A tryptophan on one of the target's strands lay beneath both helices of the starting binder, beside a second tryptophan and a pair of tyrosines, with loops flanking this aromatic patch. The target was a cyclophilin TM1367-like domain-containing protein from Alphaproteobacteria, and the minibinder had 88 residues. All structures and effects on binding were computed, and none was measured.

Target sequence: MKKYWISIDTLDFEITLRNTETAKKITQNLPLKGECQKWGKEFYFYTHLKIPLEETAKQVISFGEIAYWPAGDAIAIGYGKTPLSVRNEIRLADKCNIWAETKFDLNKLEGLLNPKIIMINNRQHNEN

Starting binder: QSMAELKEERAELKEALEDLLEKMKKLLRQIKEAEKKKKAGEDPAGNARRIGIAAKRFKNLRYIYRKVARKLEAVEAELAALSGSGGQ

In silico complex, binder last:
Amino acid sequence: MKKYWISIDTLDFEITLRNTETAKKITQNLPLKGECQKWGKEFYFYTHLKIPLEETAKQVISFGEIAYWPAGDAIAIGYGKTPLSVRNEIRLADKCNIWAETKFDLNKLEGLLNPKIIMINNRQHNEN
Amino acid sequence: QSMAELKEERAELKEALEDLLEKMKKLLRQIKEAEKKKKAGEDPAGNARRIGIAAKRFKNLRYIYRKVARKLEAVEAELAALSGSGGQ
């Protein structure tokens, strides 16, 4: 069984893919790496991928869901309130495709100070 | 909602707009740098691609900026109404 990981600087966590075309496209292009951007309680990075908006796309996500933003060609990890949120919902900048999820406590991302790099790989970043 | 909650939201939205503006300014600098290199004949195809990528990102951030700005206007209107009417 393949395992997939997101690394934000030195913090790694496992993700589980959903059965979506977005997940297939992303995993076919691993490893992915980019400069970490912040938007409220959300980290994202730009990719080279061009993946169209899926019918199941949504802007307000559940805690633990991992997104892809078709308009911006970016992967987004939202873990809390953003400037567009109503109350404490996790509201992304636009409708996004959900392609993975994690049981990792994403609130631990709040402890990162100015992270620089996000990576997605099919092996743990800190291994070796 | 409460005046204290609205004032806190106003501050957060203003900070978000400043952050977006900084990101947009950085993209404009990247566009200008790539245009200068392209005009000088330095890697014209590569610099044309960099301009296109940065311009798309700028337009996306401008769209988000407008959404945040409209939300800030709504919050400021609510604060003004509460202050002017004695609205609590």
């Amino acid at each position: 069984m393949k395992k997939y990981w997101i690394s934000i600087d030195t913090l790694d966590f496992e993700i589980t893919l959903r059965n979506t075309e977005t997940a297939k496209k992303i995993t076919q292009n691993l490893p992915l790496k980019g400069e970490c951007q912040k938007w409220g309680k959300e980290f994202y990075f730009y990719t080279h991928l061009k993946i169209p908006l899926e019918e199941t796309a949504k802007q307000v996500i559940s805690f633990g869901e991992i997104a892809y933003w078709p308009a911006g060609d970016a992967i987004a990890i939202g873990y809390g309130k953003t400037p567009l949120s109503v109350r404490n919902e996790i509201r992304l900048a636009d409708k996004c495709n959900i392609w993975a999820e994690t049981k990792f406590d994403l609130n631990k991302l709040e402890g990162l100070l100015n992270p620089k790099i996000i990576m997605i790989n099919n092996r743990q970043h800190n291994e070796n | 909602q409460s005046m204290a909650e609205l004032k806190e939201e106003r501050a957060e939205l203003k900070e978000a707009l400043e952050d977006l503006l900084e990101k947009m300014k950085k993209l404009l600098r990247q566009i200008k740098e790539a245009e200068k290199k392209k005009k000088a004949g330095e890697d014209p195809a590569g610099n044309a691609r960099r301009i296109g990528i940065a311009a798309k990102r700028f337009k996306n951030l401008r769209y988000i900026y407008r959404k945040v700005a409209r939300k800030l206007e709504a919050v400021e209107a609510e604060l003004a109404a509460l202050s002017g009417s004695g609205g609590q």

Helix 1 of the binder ran past the target's Pro83, Trp39 and Tyr44, while helix 2 crossed its Tyr46, Trp69, Trp39 and Leu84. Every swap was made in the binder and judged against the reference, the best design so far, beginning with this one.

## Design 1: E12P+K23N

I'd call E12P+K23N a loser for predicted binding. Binder Glu12 had formed a salt bridge with target Lys81, and binder Lys23 had hydrogen-bonded to the target's Tyr44 and Lys38 backbone. Neither replacement kept a lasting contact. Asparagine probably lacked the reach, and proline may also have disturbed helix 1.

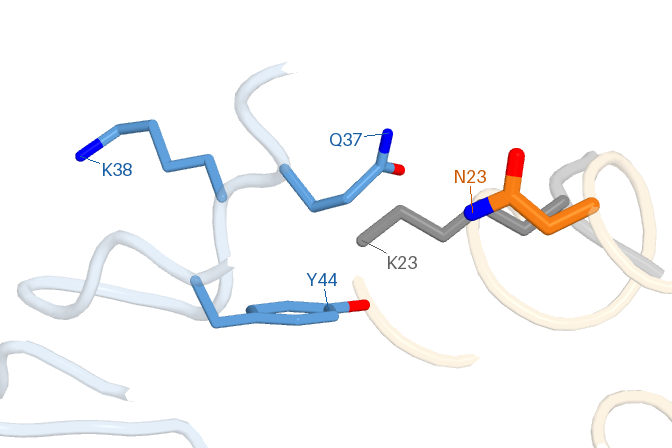
K23N near target Gln37, Lys38 and Tyr44, with the old side chain gray, the new one orange and target residues blue. In every panel, a dashed line is a polar contact in that particular model; the text follows the consensus of the predictions, so the two can differ.

## Design 2: L13W+D19S

Under L13W+D19S, predicted affinity moved sharply downward. Where binder Leu13 had grazed target Pro83, tryptophan rested against it and hydrogen-bonded to its backbone, while binder Lys71 lost its own bond there. Ser19, like the aspartate before it, only brushed target Lys38. The bulky ring may have displaced a better interaction, though the contacts hardly explained so large a drop.

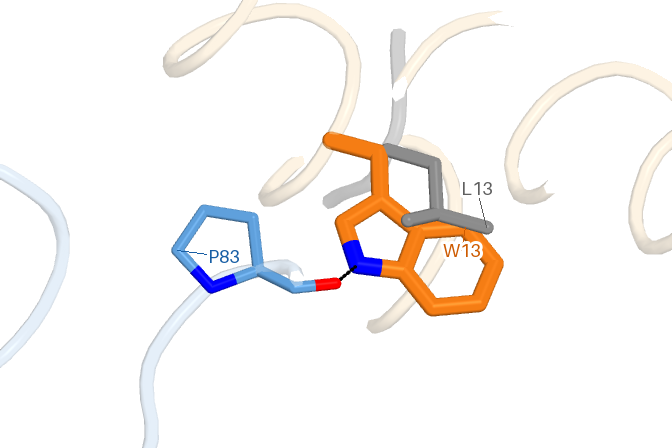
L13W beside target Pro83.

## Design 3: L13Q+K23Y

Per the model, L13Q+K23Y probably lowered affinity. Binder Gln13 skimmed target Pro83 much as leucine had. Tyr23 gave up the lysine's bonds to target Lys38 and Tyr44 for a faint touch on Gln37, and binder Lys71 again let go of the Pro83 backbone. A rigid ring seemed a poor substitute for a flexible, amine-tipped chain.

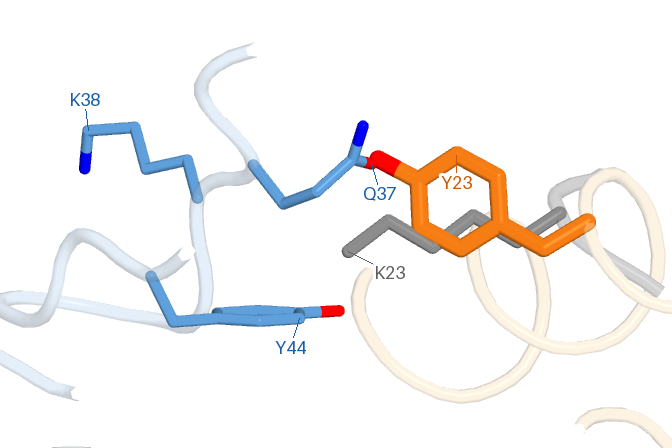
K23Y with target Gln37, Lys38 and Tyr44.

## Design 4: K23V+I64L

I'd call K23V+I64L a heavy loss for predicted binding. Valine could not make binder Lys23's hydrogen bonds. On helix 2, Ile64 had nestled against target Trp39, Trp69 and Ala93, and leucine, the same size but differently branched, lost Trp39. Either change could have been costly.

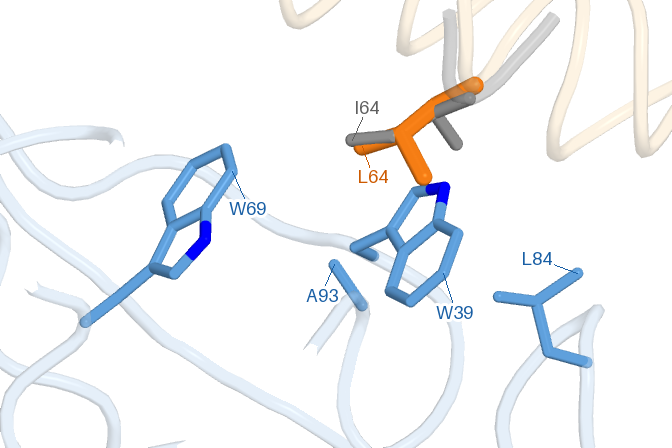
I64L among target Trp39, Trp69, Leu84 and Ala93.

## Design 5: N60A+Y63K

Under N60A+Y63K, predicted affinity moved upward. Binder Ala60 gave up the asparagine's hydrogen bond to the backbone of target Ala71, but sat against both Ala71 and Trp69. Lys63 turned the tyrosine's marginal contact with target Asp94 into a salt bridge. Binder Lys67 also paired with Asp94, and binder Lys56 settled against target Asp73.

A closer fit and better charge pairing were both plausible causes. The swaps were carried forward together as the new reference.

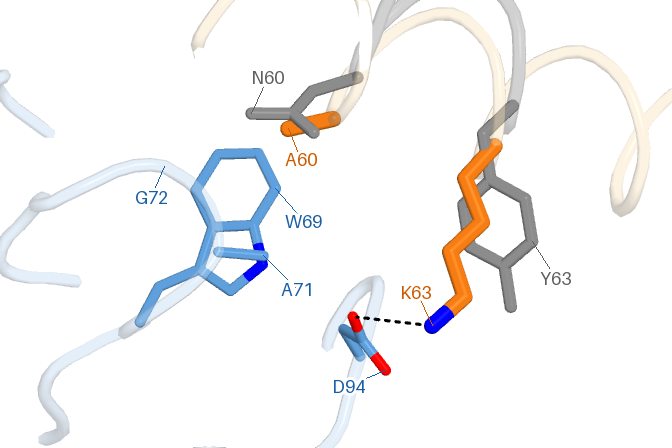
N60A+Y63K with target Trp69, Ala71, Gly72 and Asp94.

## Design 6: A16E+R57K

Per the model, A16E+R57K probably left affinity about where it was. Binder Ala16 had lain against target Trp39 and Pro83, and binder Arg57 against target Tyr46. Neither replacement held a contact, but the binder took a different pose, so the tie said little about what the original pose tolerated. The reference stayed.

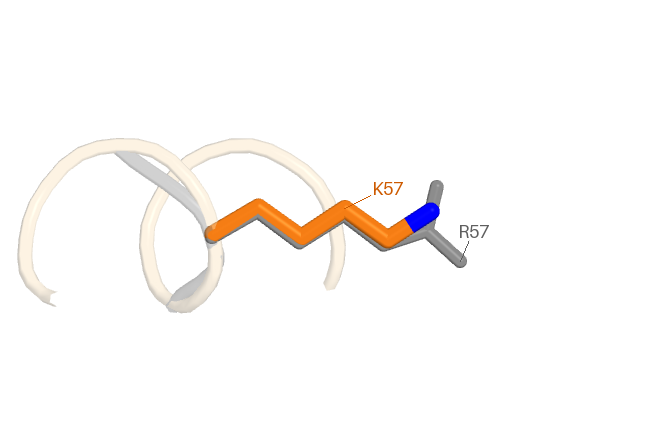
R57K, with the old binder laid onto the new pose and no target residue near enough to draw.

## Design 7: K32S+K67L

I'd call K32S+K67L neutral for predicted binding, and it was not kept. Binder position 32 stayed off the interface. Lys67 had leaned on target Leu84, bonded to the Ala93 backbone and paired with Asp94, whereas leucine only grazed Leu84 and Ala93. Losing this cost surprisingly little, perhaps because binder Lys63 could still serve Asp94.

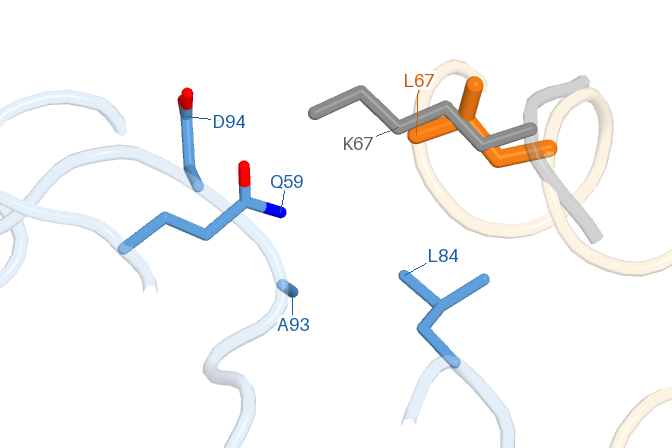
K67L near target Gln59, Leu84, Ala93 and Asp94.

## Design 8: L13Q+R57E

Under L13Q+R57E, predicted affinity fell steeply. The model could no longer place the binder reliably, so no new contacts could be read. Binder Leu13 had only skimmed target Pro83, while Arg57 had rested on target Tyr46. A negative charge near that ring and target Asp73 was a plausible culprit, although L13Q had also appeared in an earlier loser.

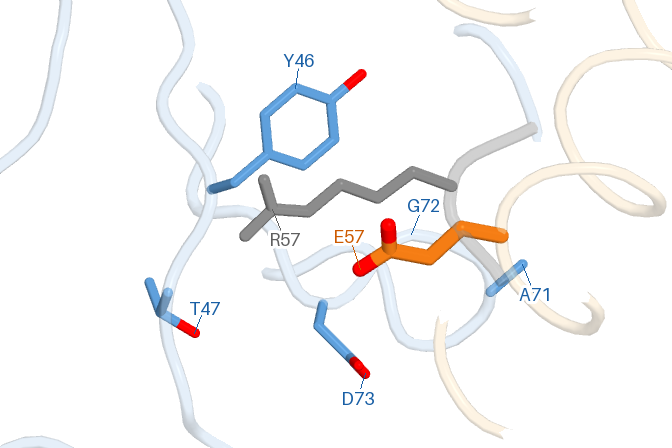
R57E with target Tyr46, Thr47, Ala71, Gly72 and Asp73.

## Design 9: I53S+A80V

Per the model, I53S+A80V probably boosted affinity. Neither original residue had a lasting target contact. Binder Ser53 now lightly touched target Lys50, Val80 remained off the interface, and binder Lys56 gained contact with target Ala71. A smaller, polar residue may have let helix 2 settle closer, but the contacts explained the gain only weakly. Both swaps entered the reference.

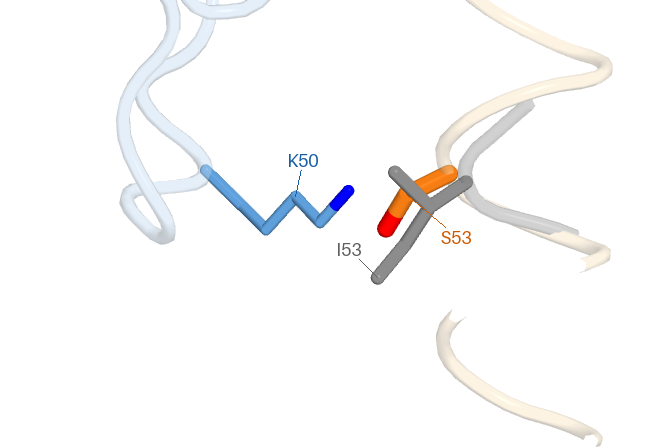
I53S beside target Lys50.

## Design 10: K39A+I64T

I'd call K39A+I64T a loser for predicted binding. Binder position 39 made no contact before or after. Thr64 lost the isoleucine's hold on target Trp39, Trp69 and Ala93, and the pose changed. Threonine keeps the branching but is smaller and polar, which probably suited this hydrophobic patch poorly.

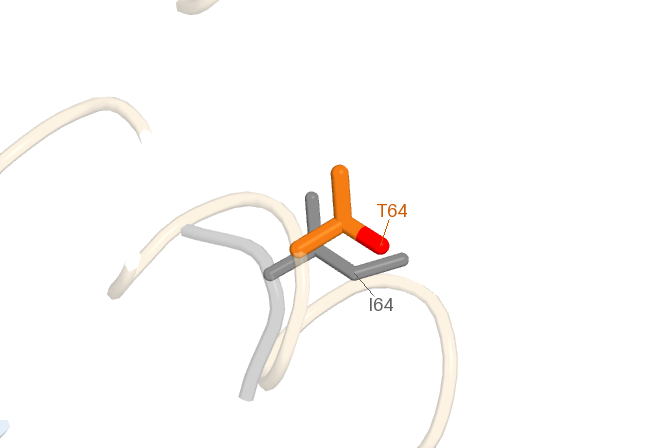
I64T, with the old binder laid onto the new pose and no target residue within drawing range.

## Design 11: E8Q+I31L

Under E8Q+I31L, predicted affinity hardly moved. Both helix 1 positions stayed clear of the target. Elsewhere, binder Arg57 gained a hydrogen bond to the backbone of target Thr47, and binder Lys23 lost its bond to target Tyr44, changes that may have offset each other. The reference stood.

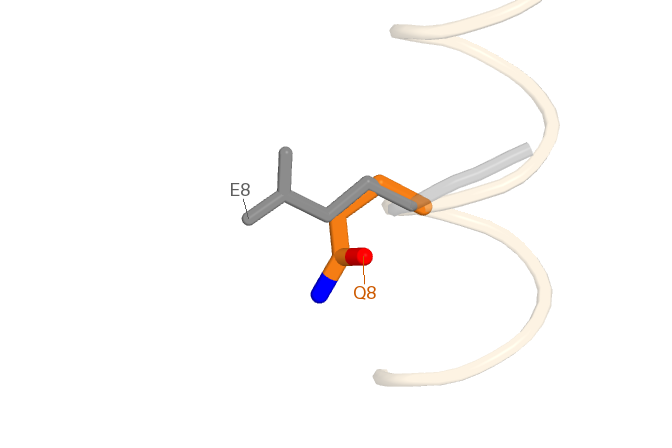
E8Q, with no target residue close enough to draw.

## Design 12: Q1M+E42I

Per the model, Q1M+E42I probably did not alter affinity. The swaps lay at the binder's N-terminus and in the loop between its helices. Neither position engaged the target with either side chain, and neither swap was kept.

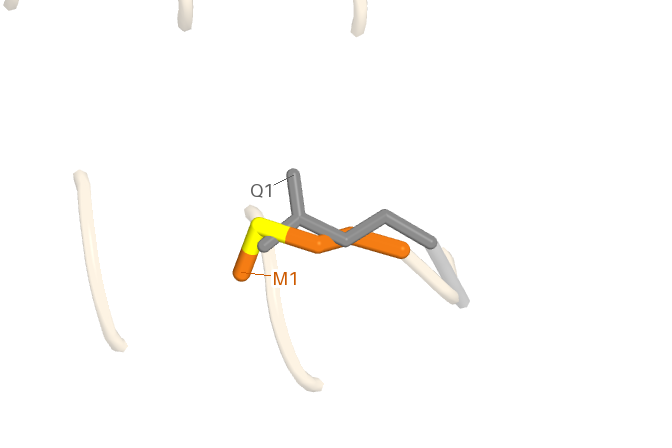
Q1M, with no target residue near enough to show.

## Design 13: R57L+A60V

I'd call R57L+A60V a major setback for predicted binding. Binder Leu57 still met target Tyr46, and Val60 still met target Trp69 and Ala71. However, the binder's Lys23 lost the target's Lys38 backbone, its Lys26 lost a salt bridge with Glu35, and its Lys56 came off Asp73. Valine's extra bulk may have propped the helices away, and losing the arginine's charge may have added to the cost.

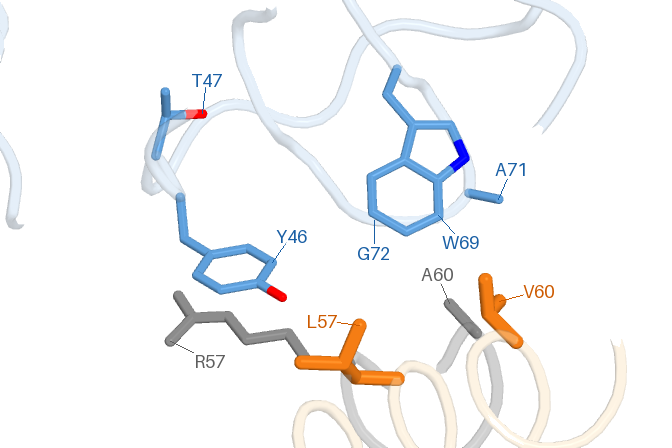
R57L+A60V with target Tyr46, Thr47, Trp69, Ala71 and Gly72.

## Design 14: L20P+K71M

Under L20P+K71M, predicted affinity dropped a long way. Binder Leu20 had covered target Trp39, which proline scarcely reached. Met71 lay against target Leu84 but could not make the lysine's hydrogen bonds to the Pro83 and Ser85 backbone.

Binder Lys23 shifted from target Lys38 to Gln37, and the binder's Lys26 and Lys56 lost their links to target Glu35 and Pro70. Such scattered changes fitted a helix distorted by proline, though the swaps were not separated.

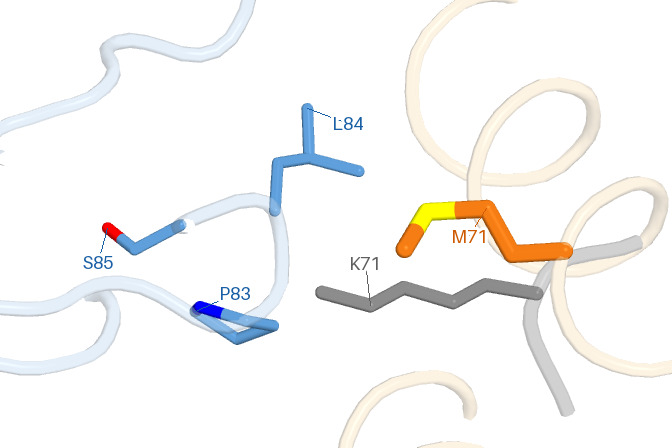
K71M beside target Pro83, Leu84 and Ser85.

## Design 15: L20T+K23Y

Per the model, L20T+K23Y probably lowered affinity greatly. Binder Thr20 lost the leucine's contact with target Trp39, and binder Val68 came off that ring too. Tyr23 lay against target Gln37 and hydrogen-bonded to it, replacing the lysine's bonds to Lys38 and Tyr44. That exchange apparently could not make up for uncovering the tryptophan.

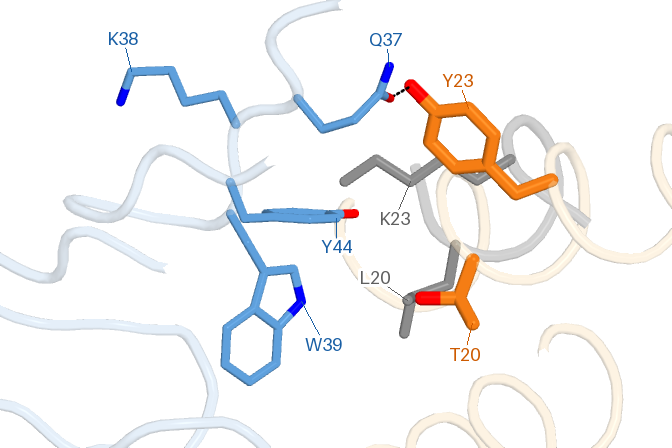
L20T+K23Y with target Gln37, Lys38, Trp39 and Tyr44.

## Design 16: A60V+I64M

I'd call A60V+I64M a loser for predicted binding. Both residues kept their target partners, Trp69 and Ala71 for Val60, and Trp39, Trp69 and Ala93 for Met64. Yet binder Lys23 lost target Tyr44, and binder Lys56 lost target Pro70 and Ala71. As in design 13, valine at 60 coincided with polar bonds failing elsewhere, which suggested crowding.

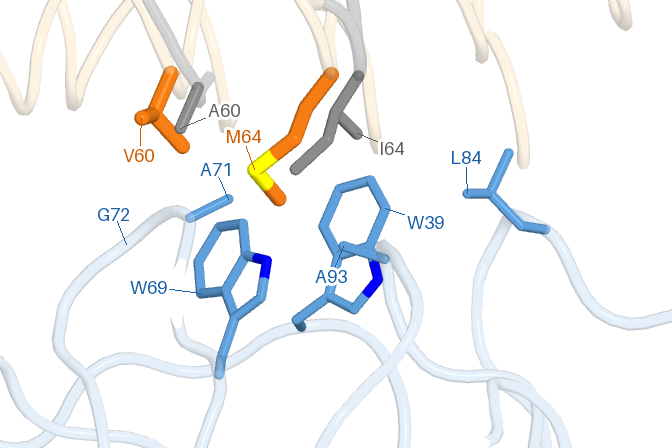
A60V+I64M among target Trp39, Trp69, Ala71, Gly72, Leu84 and Ala93.

## Design 17: A60S+L61M

Under A60S+L61M, predicted affinity moved far downward. Binder Ser60 stayed on target Trp69 and traded the alanine's nonpolar contact with Ala71 for a hydrogen bond to its backbone, like the original asparagine's. Met61 still brushed target Tyr44 and Tyr46 but lost the leucine's light touch on Trp69. Burying a hydroxyl may have been costly, though these small changes did not account for the size of the loss.

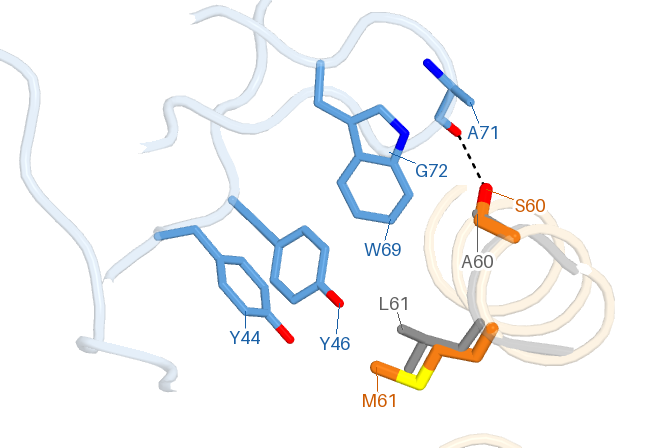
A60S+L61M with target Tyr44, Tyr46, Trp69, Ala71 and Gly72.

## Design 18: E22R+Q88N

Per the model, E22R+Q88N probably made no real difference to affinity. Neither the charge reversal on binder helix 1 nor the shorter C-terminal side chain touched the target, and the reference was retained.

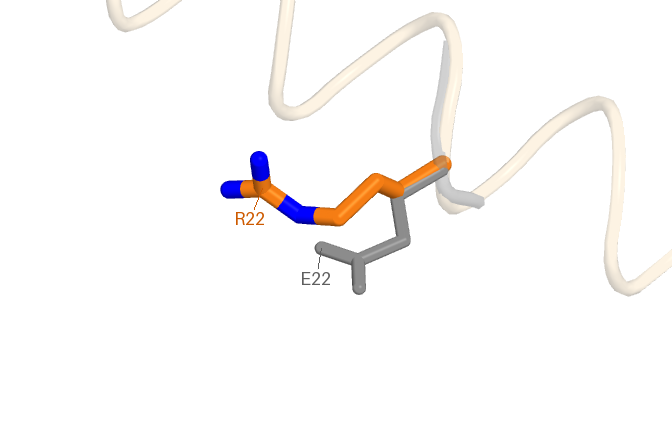
E22R, with no target residue close enough to appear.

## What this target wants

The best design was design 9, which carried I53S+N60A+Y63K+A80V. It was predicted to bind better than the start, with a confidently modelled interface.

Final binder: QSMAELKEERAELKEALEDLLEKMKKLLRQIKEAEKKKKAGEDPAGNARRIGSAAKRFKALRKIYRKVARKLEAVEAELVALSGSGGQ

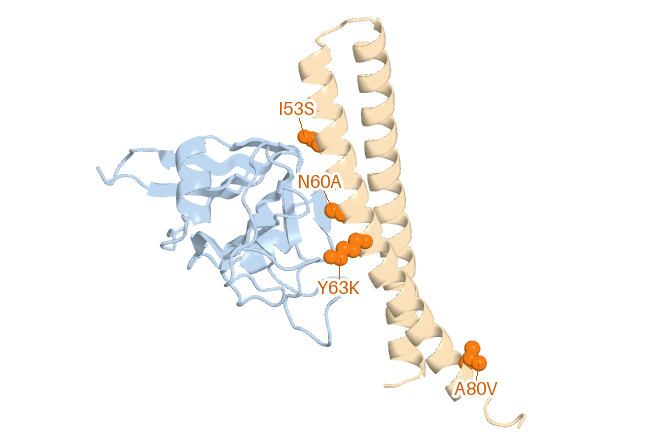
The whole final complex, with the target pale blue, the binder pale orange and side chains differing from the start as orange spheres.

The predictions favored a closely fitted hydrophobic center. The binder's Ala16, Leu20, Ile64 and Val68 covered target Trp39, while its Ala60 and Ile64 met target Trp69. Small and nonpolar appeared best at 60, and isoleucine at 64, where every design with leucine, threonine or methionine fared worse.

Around that center, they favored long, positively charged side chains. The binder's Lys23 reached target Tyr44 and the Lys38 backbone, its Lys71 the Pro83 and Ser85 backbone, and its Arg57 the Tyr46 ring. Its Lys26, Lys56 and Lys63 paired with target Glu35, Asp73 and Asp94, respectively. Lys67 appeared replaceable, and swaps away from the interface were mostly neutral, although Ser53 and Val80 arrived together with a gain.

The predictions argued against proline in helix 1, replacing Lys23, tryptophan or glutamine at 13, glutamate at 57, extra bulk at 60, and polar residues at 20, 60 or 64. Because every design changed two positions, these preferences remained inferences.